The target is a DUF4376 domain-containing protein: MSNDYPDLDHGAPAQEDRLWQGNGWTARVIKNEDDDGWAVAMIKDGEPEPALVGPWTMGRDKKNPKPLDVNAFNTLVKTANEVLRRHEQQLHAQLHKSVSVDDIRVCLDITPDEDDPYATLSAFDQYGEQLARVRVALNFKLSATSASAWIANGYQKP

The starting binder is a nanobody, numbered sequentially along its chain: ELQLVESGGGLVQAGGSLTVSCAASGFFLGIRSMHWSRQAPGKERELVATISSDGSTSYADTVKGRFTISRDNAKNTLYLQMNSLKPEDTAMYYCARRSFFDPDKIYWGQGTQVTVSG

Predicted complex (target, then binder):
Amino acid sequence: MSNDYPDLDHGAPAQEDRLWQGNGWTARVIKNEDDDGWAVAMIKDGEPEPALVGPWTMGRDKKNPKPLDVNAFNTLVKTANEVLRRHEQQLHAQLHKSVSVDDIRVCLDITPDEDDPYATLSAFDQYGEQLARVRVALNFKLSATSASAWIANGYQKP
Amino acid sequence: ELQLVESGGGLVQAGGSLTVSCAASGFFLGIRSMHWSRQAPGKERELVATISSDGSTSYADTVKGRFTISRDNAKNTLYLQMNSLKPEDTAMYYCARRSFFDPDKIYWGQGTQVTVSG
């Protein structure tokens, strides 16, 4: 029988001048890449990279950055969540496009993959039934023109 | 989840132009230096162009004057405009970003193939 102890060191969430934790986020105030100023990095719990890094201001003593506090932290969390959602929406829009031609909806979907990324062109009727699906080049450009041509060509691979 | 996705590659005639792009999710591109690298068959990956967080750019000697790196922070997208293309520019082009916390780690995209025919 193995004796697996969970890590019971729950350490209170940090609430310090340069490190604040809560609500599934960590804020770290750090020198920025060029050493000319300060930045704040927002790291979602469990992630190895910050979701957001923004400028941070010098404190009153002109030697240290402005201390984090609960109000600044709550604002940073709200901003970080909005940025994550916006970036996910923007990437989704680049990977998934559609046009409609004469009650046929044509969709281009790019599936990223480490080894074998691919793109798929699909057609659906007004009832949502799939009429066709083919692989296309990753640089295929979906437009009303290319969709119409594909439909007119009997859904043959472009 | 951190993703870097290149697109815009393809076949182009020598002397032609092409723009490749790299869309990012899971992190903001403007906080670290980003770069384009390329790898031709049988060769080592080589740095092509860099853009730093302050917008400063640098280029490999082999592409200076022909290639332009740029970034659109609002779209979280990195670009490489390639002009006066030569067959020697044929390669898989990768965008990359250095890890924020680990200076020895680089996040790479899947690459986009650029082929320049003479």

All structures and binding outcomes here come from computation, not from measurement.

Trial 1 makes the replacement R32F in the binder's CDR1 loop, and predicted binding is reduced. In the starting design, our initial baseline, R32 forms a salt bridge with the target's E33. Phenylalanine has no charge to offer, which may explain the decline, though the variant cannot be placed reliably enough to see what the ring does.

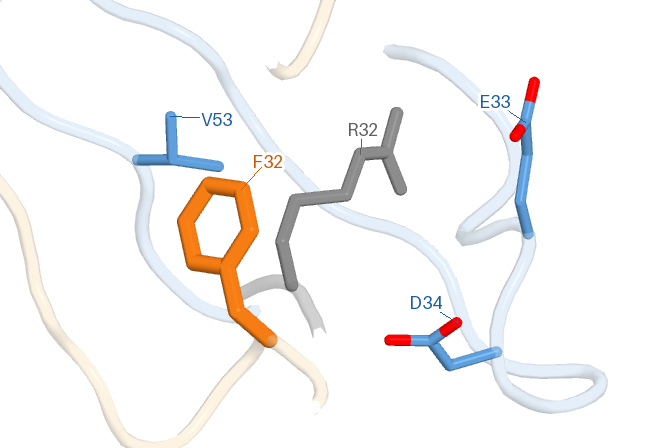
R32F beside target residues E33, D34 and V53, with the old side chain in gray, the new one in orange and the target's residues in blue. Dashes in these pictures mark polar contacts in a single prediction; the text follows the consensus of the predictions, so the two can differ.

With F28I+R32Y in place for trial 2, the binder is predicted to underperform the baseline. These CDR1 replacements remove both the ring that rests against the target's helical H87 and the charge that pairs with its E33. The modelled complex is too uncertain to show which loss matters more.

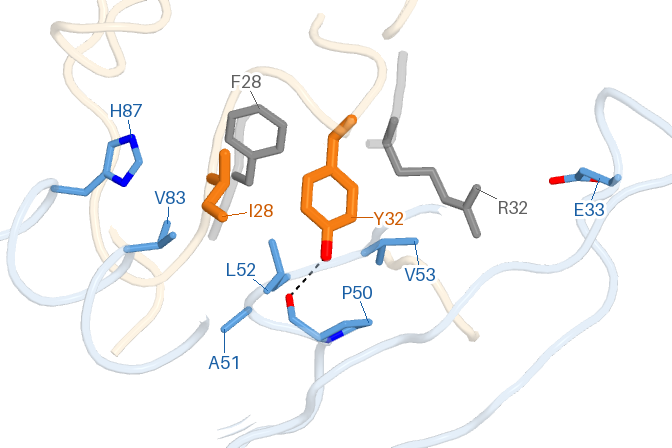
F28I+R32Y with target residues including E33, V53, V83 and H87.

Trial 3 tries R32Y alone, and the computed effect is unfavorable for binding. No dependable structure emerges, but tyrosine, like phenylalanine, cannot keep the salt bridge to the target's E33. With the rest of the loop unchanged, an aromatic ring seems a poor trade.

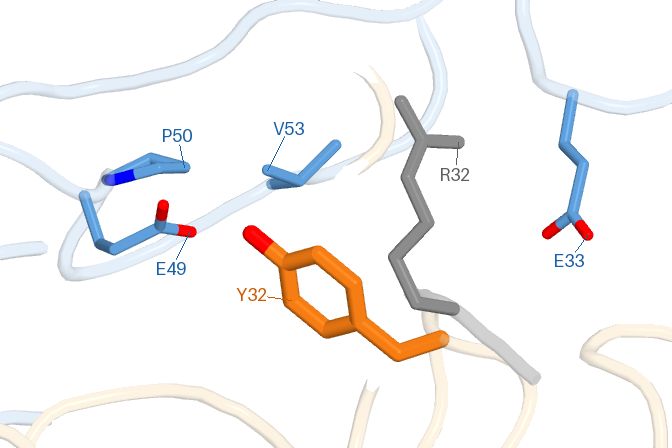
R32Y laid onto the baseline's pose, near target residues E33, E49, P50 and V53.

What F28L does to predicted binding in trial 4 is essentially nothing. The binder's phenylalanine leans on the target's H87, whereas leucine settles against A51 and L52 on a target strand. One nonpolar contact apparently substitutes for another, and the baseline keeps F28.

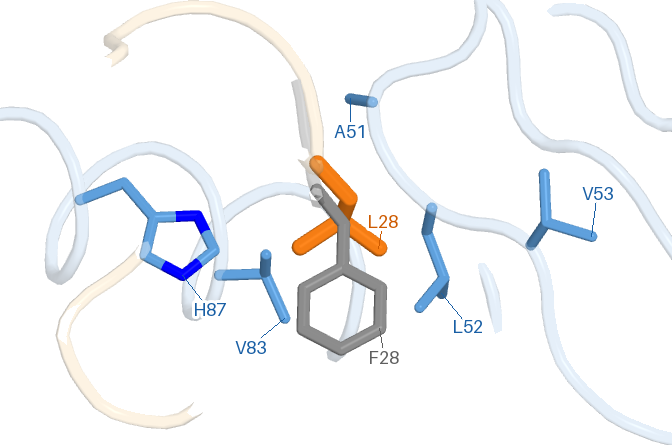
F28L among target residues A51, L52, V53, V83 and H87.

In trial 5, F101D in CDR3 is modelled as an affinity-reducing change. The binder's F101 lies against the target's R28, I43 and P50. Aspartate could in principle pair with that arginine, but it is short and poorly suited to isoleucine and proline. Lost nonpolar packing is the likely cost, although the new contacts are uncertain.

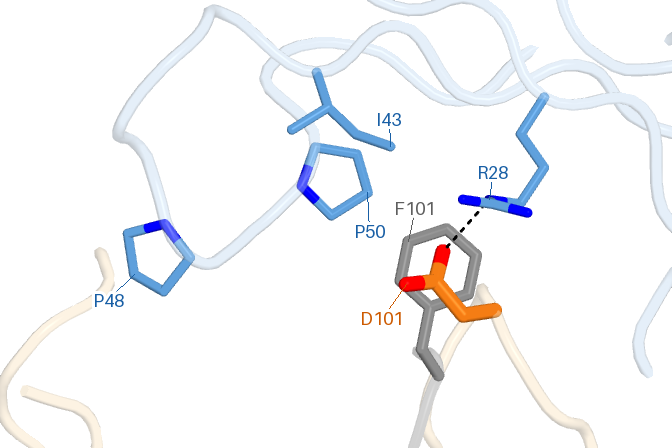
F101D with target residues R28, I43, P48 and P50.

Following S53H+F101H in trial 6, predicted binding drops. The binder's S53, in CDR2, has no consistent target partner in the baseline. At position 101, histidine keeps a ring but is smaller and more polar, which may suit the target's I43 and P50 less well. The variant's placement is unreliable, and the two effects cannot be separated.

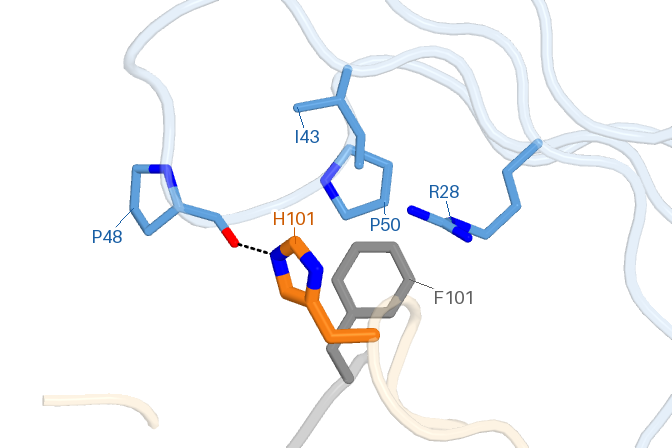
The F101H replacement beside target residues R28, I43, P48 and P50.

Carrying R32Y+S53D in trial 7, the binder is expected to fall short of the baseline. It gives up the positive charge paired with the target's E33 and adds a negative one, plausibly unwelcome near an acidic residue. There is no trustworthy arrangement to confirm this, and the starting design remains the baseline.

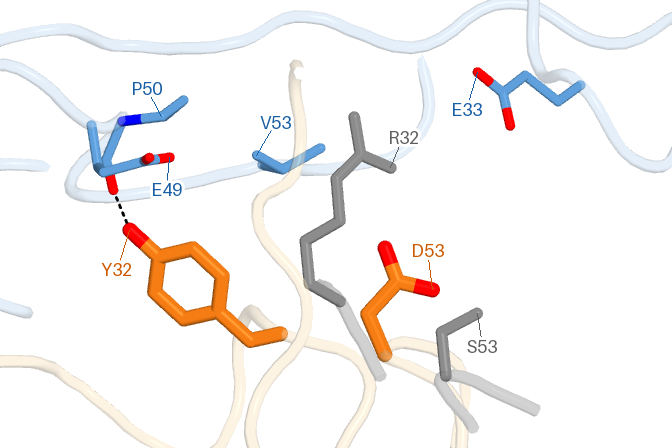
R32Y+S53D with target residues E33, E49, P50 and V53.

Trial 8 combines I31G+R32F, and the computed effect is favorable for binding. The binder's I31 sits against the target's V53, which glycine only grazes. F32 exchanges the E33 salt bridge for packing against the target's P50, A51 and V53. Nearby, the binder's F27 reaches A51, while its F28 gains a backbone-to-backbone hydrogen bond with A51 and contact with V83. Framework residue L2 loses touch with the target's E49.

Since R32F alone scores below the start, glycine makes the difference in this pair, perhaps by giving CDR1 the room or flexibility to lie along the target strand. I31G+R32F becomes the baseline.

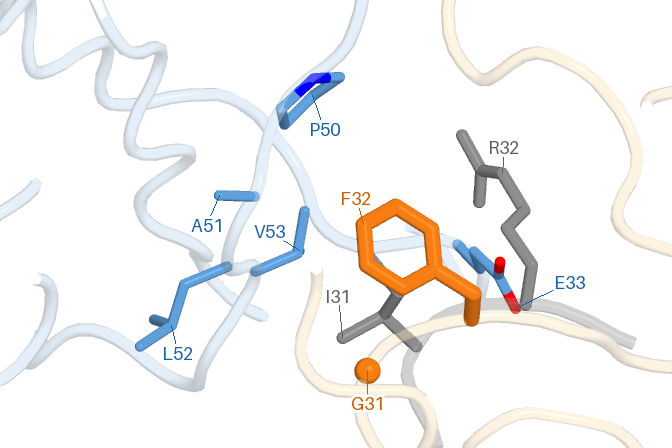
I31G+R32F with target residues E33, P50, A51, L52 and V53.

What F100I+Y107L does in trial 9 is sharply reduce predicted binding. In CDR3, F100 covers the target's I30, P50 and V53; isoleucine retains only P50 and the backbone hydrogen bond to E49. The binder's Y107 both touches and hydrogen-bonds to E49, while leucine finds no lasting partner. Framework residues Q3 and V5 also leave the target's L91. The interface thins broadly, and either replacement could be responsible.

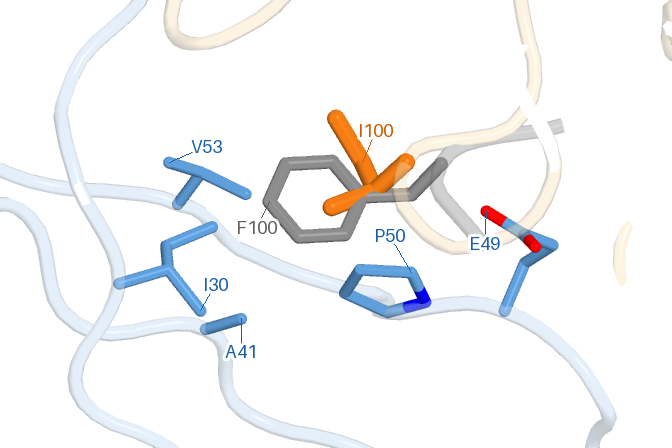
The F100I replacement with target residues I30, A41, E49, P50 and V53.

In trial 10, D54E+R97E is predicted to be a strongly affinity-reducing change. The binder's D54, in CDR2, already sits near the target's similarly charged D34, and glutamate preserves that mismatch. In CDR3, R97 forms a salt bridge with the target's E49, so reversing its charge could turn attraction into repulsion. That is a plausible cause, but R97E is not tested alone and the variant's position is unresolved.

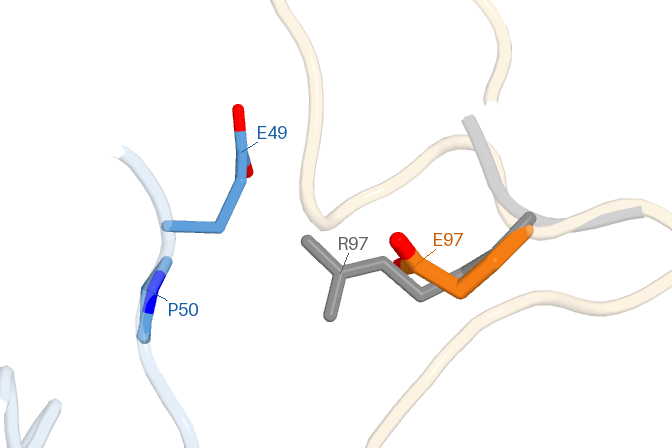
R97E laid onto the baseline's pose, beside target residues E49 and P50.

Following S99G in trial 11, modelled binding is enhanced. This CDR3 serine hydrogen-bonds to the target's E49, which glycine hardly reaches. In exchange, the binder's F101 gains packing and a backbone hydrogen bond with E49, and its F32 extends to the target's L52. Hydrogen bonds from binder S53 to target E33 and from binder Y107 to E49 disappear. Glycine may let the loop fit its backbone around E49 well enough to outweigh those losses. S99G joins the baseline.

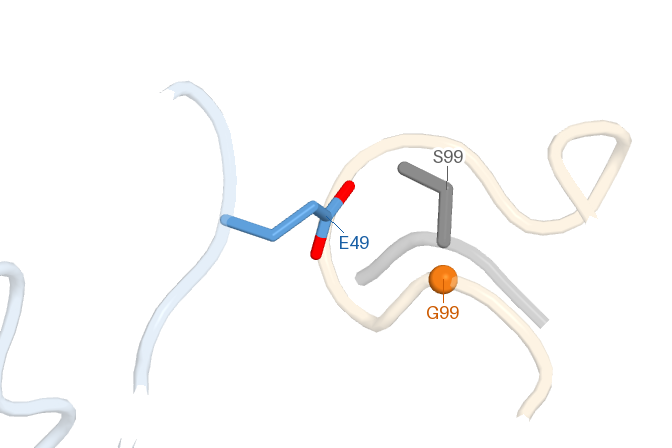
S99G next to the target's E49.

With G31I in place for trial 12, the binder is predicted to fall far below the baseline. The restored isoleucine contacts the target's A39 and V53, but the binder's F28 loses V83 and its F32 loses L52. A bulky side chain at position 31 seems to win contacts at its neighbors' expense, supporting the idea that glycine helps the whole loop settle.

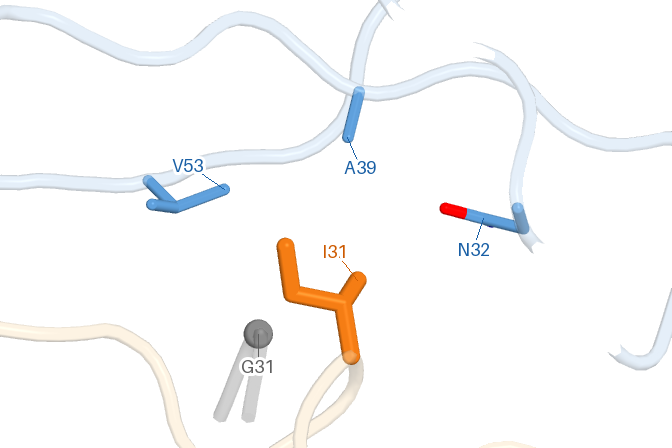
G31I with target residues N32, A39 and V53.

Trial 13 revisits F28L on the current baseline, and what it does to computed binding is again negligible. Leucine preserves the backbone hydrogen bond with the target's A51 and the packing against L52 and V83, while swapping H87 for L84. Elsewhere, binder S53 regains its hydrogen bond to E33, and binder N76 loses its bond to H87. Position 28 apparently does not require a ring, though the baseline retains it.

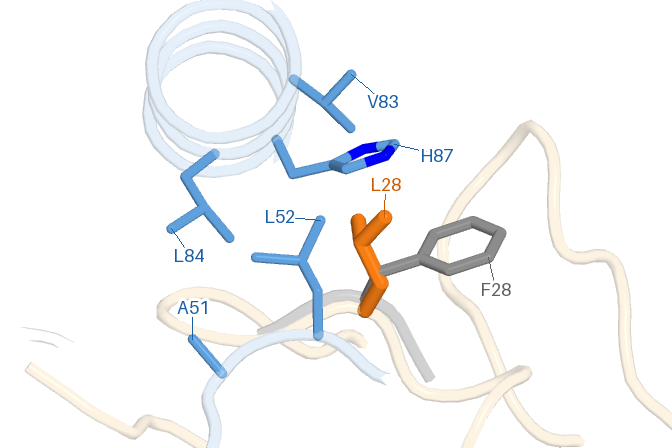
F28L among target residues A51, L52, V83, L84 and H87.

In trial 14, F101I is an affinity-reducing change in the prediction. The binder's F101 spans the target's R28, I30, I43, E49 and P50. Isoleucine keeps E49 and P50, including the backbone hydrogen bond, but misses the strand residues, and the binder's F28 slips off the target's L52. Being hydrophobic seems insufficient here without the ring's reach.

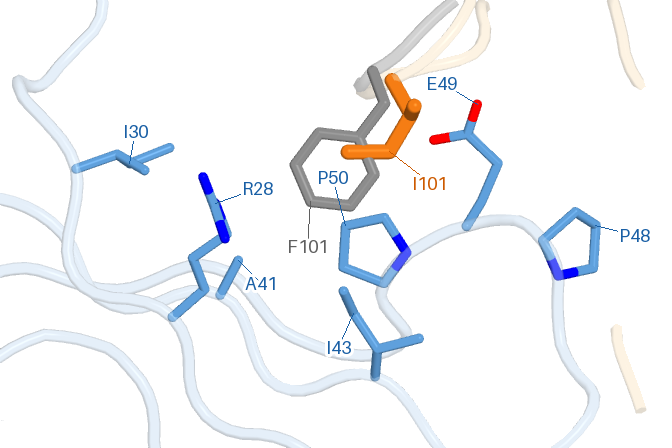
F101I with target residues including R28, I30, I43, E49 and P50.

Following F100N+F101W in trial 15, predicted binding is greatly reduced. Asparagine puts a polar group where the binder's F100 meets the target's nonpolar P50 and V53, while tryptophan may be too large for the site F101 occupies. Both explanations are tentative, because the replacements come together and yield no reliable complex.

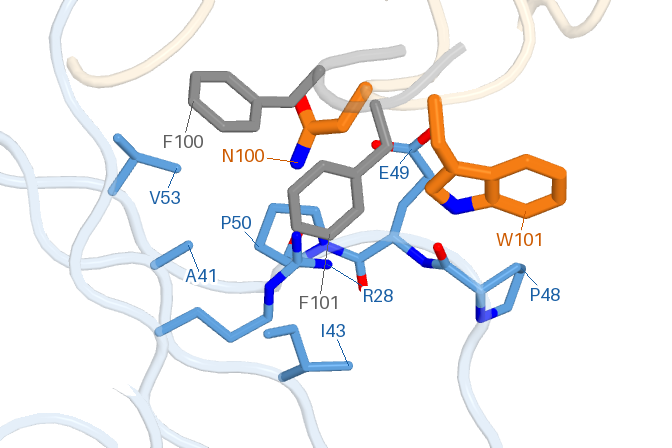
F100N+F101W laid onto the baseline's pose, with target residues including R28, I43, E49, P50 and V53.

The best design overall is I31G+R32F+S99G. It is predicted to bind far better than the start, with moderate confidence in its modelled interface.

Its sequence is: ELQLVESGGGLVQAGGSLTVSCAASGFFLGGFSMHWSRQAPGKERELVATISSDGSTSYADTVKGRFTISRDNAKNTLYLQMNSLKPEDTAMYYCARRGFFDPDKIYWGQGTQVTVSG

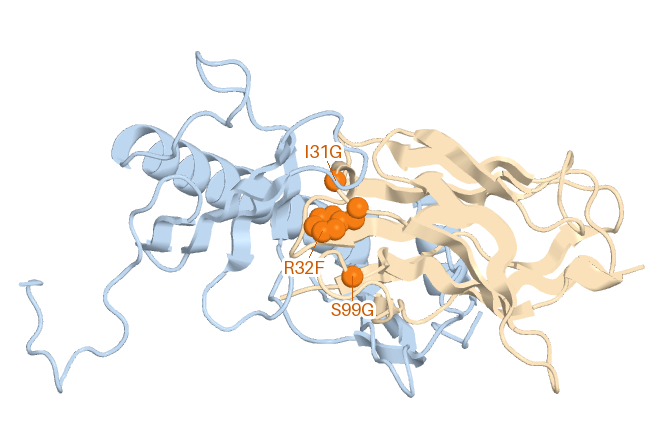
The whole final complex, with the target in pale blue, the binder in pale orange and the side chains that differ from the start as orange spheres.

The predictions favor a binder that fits closely along the target's E49 to V53 stretch. In CDR1, that means a hydrophobic residue at 28, either phenylalanine or leucine, and phenylalanine at 32 provided glycine sits at 31. In CDR3, they favor phenylalanines at 100 and 101 to cover the target's P50 and the neighboring strands, glycine at 99, and a positive R97 facing the target's E49, which also accepts backbone hydrogen bonds from the loop. Framework contacts, untested by replacement, extend the modelled interface: binder Q3, V5 and S25 meet the target's L91, and binder N76 meets its H87.

The predictions disfavor bulk at binder position 31, an aromatic at 32 while I31 remains, and smaller or more polar side chains at 101. Paired replacements also suggest avoiding a negative charge at 97 and the loss of the rings at 100 and 107. On this target, giving up a side-chain contact can improve predicted binding when the surrounding loop gains packing and backbone hydrogen bonds in return.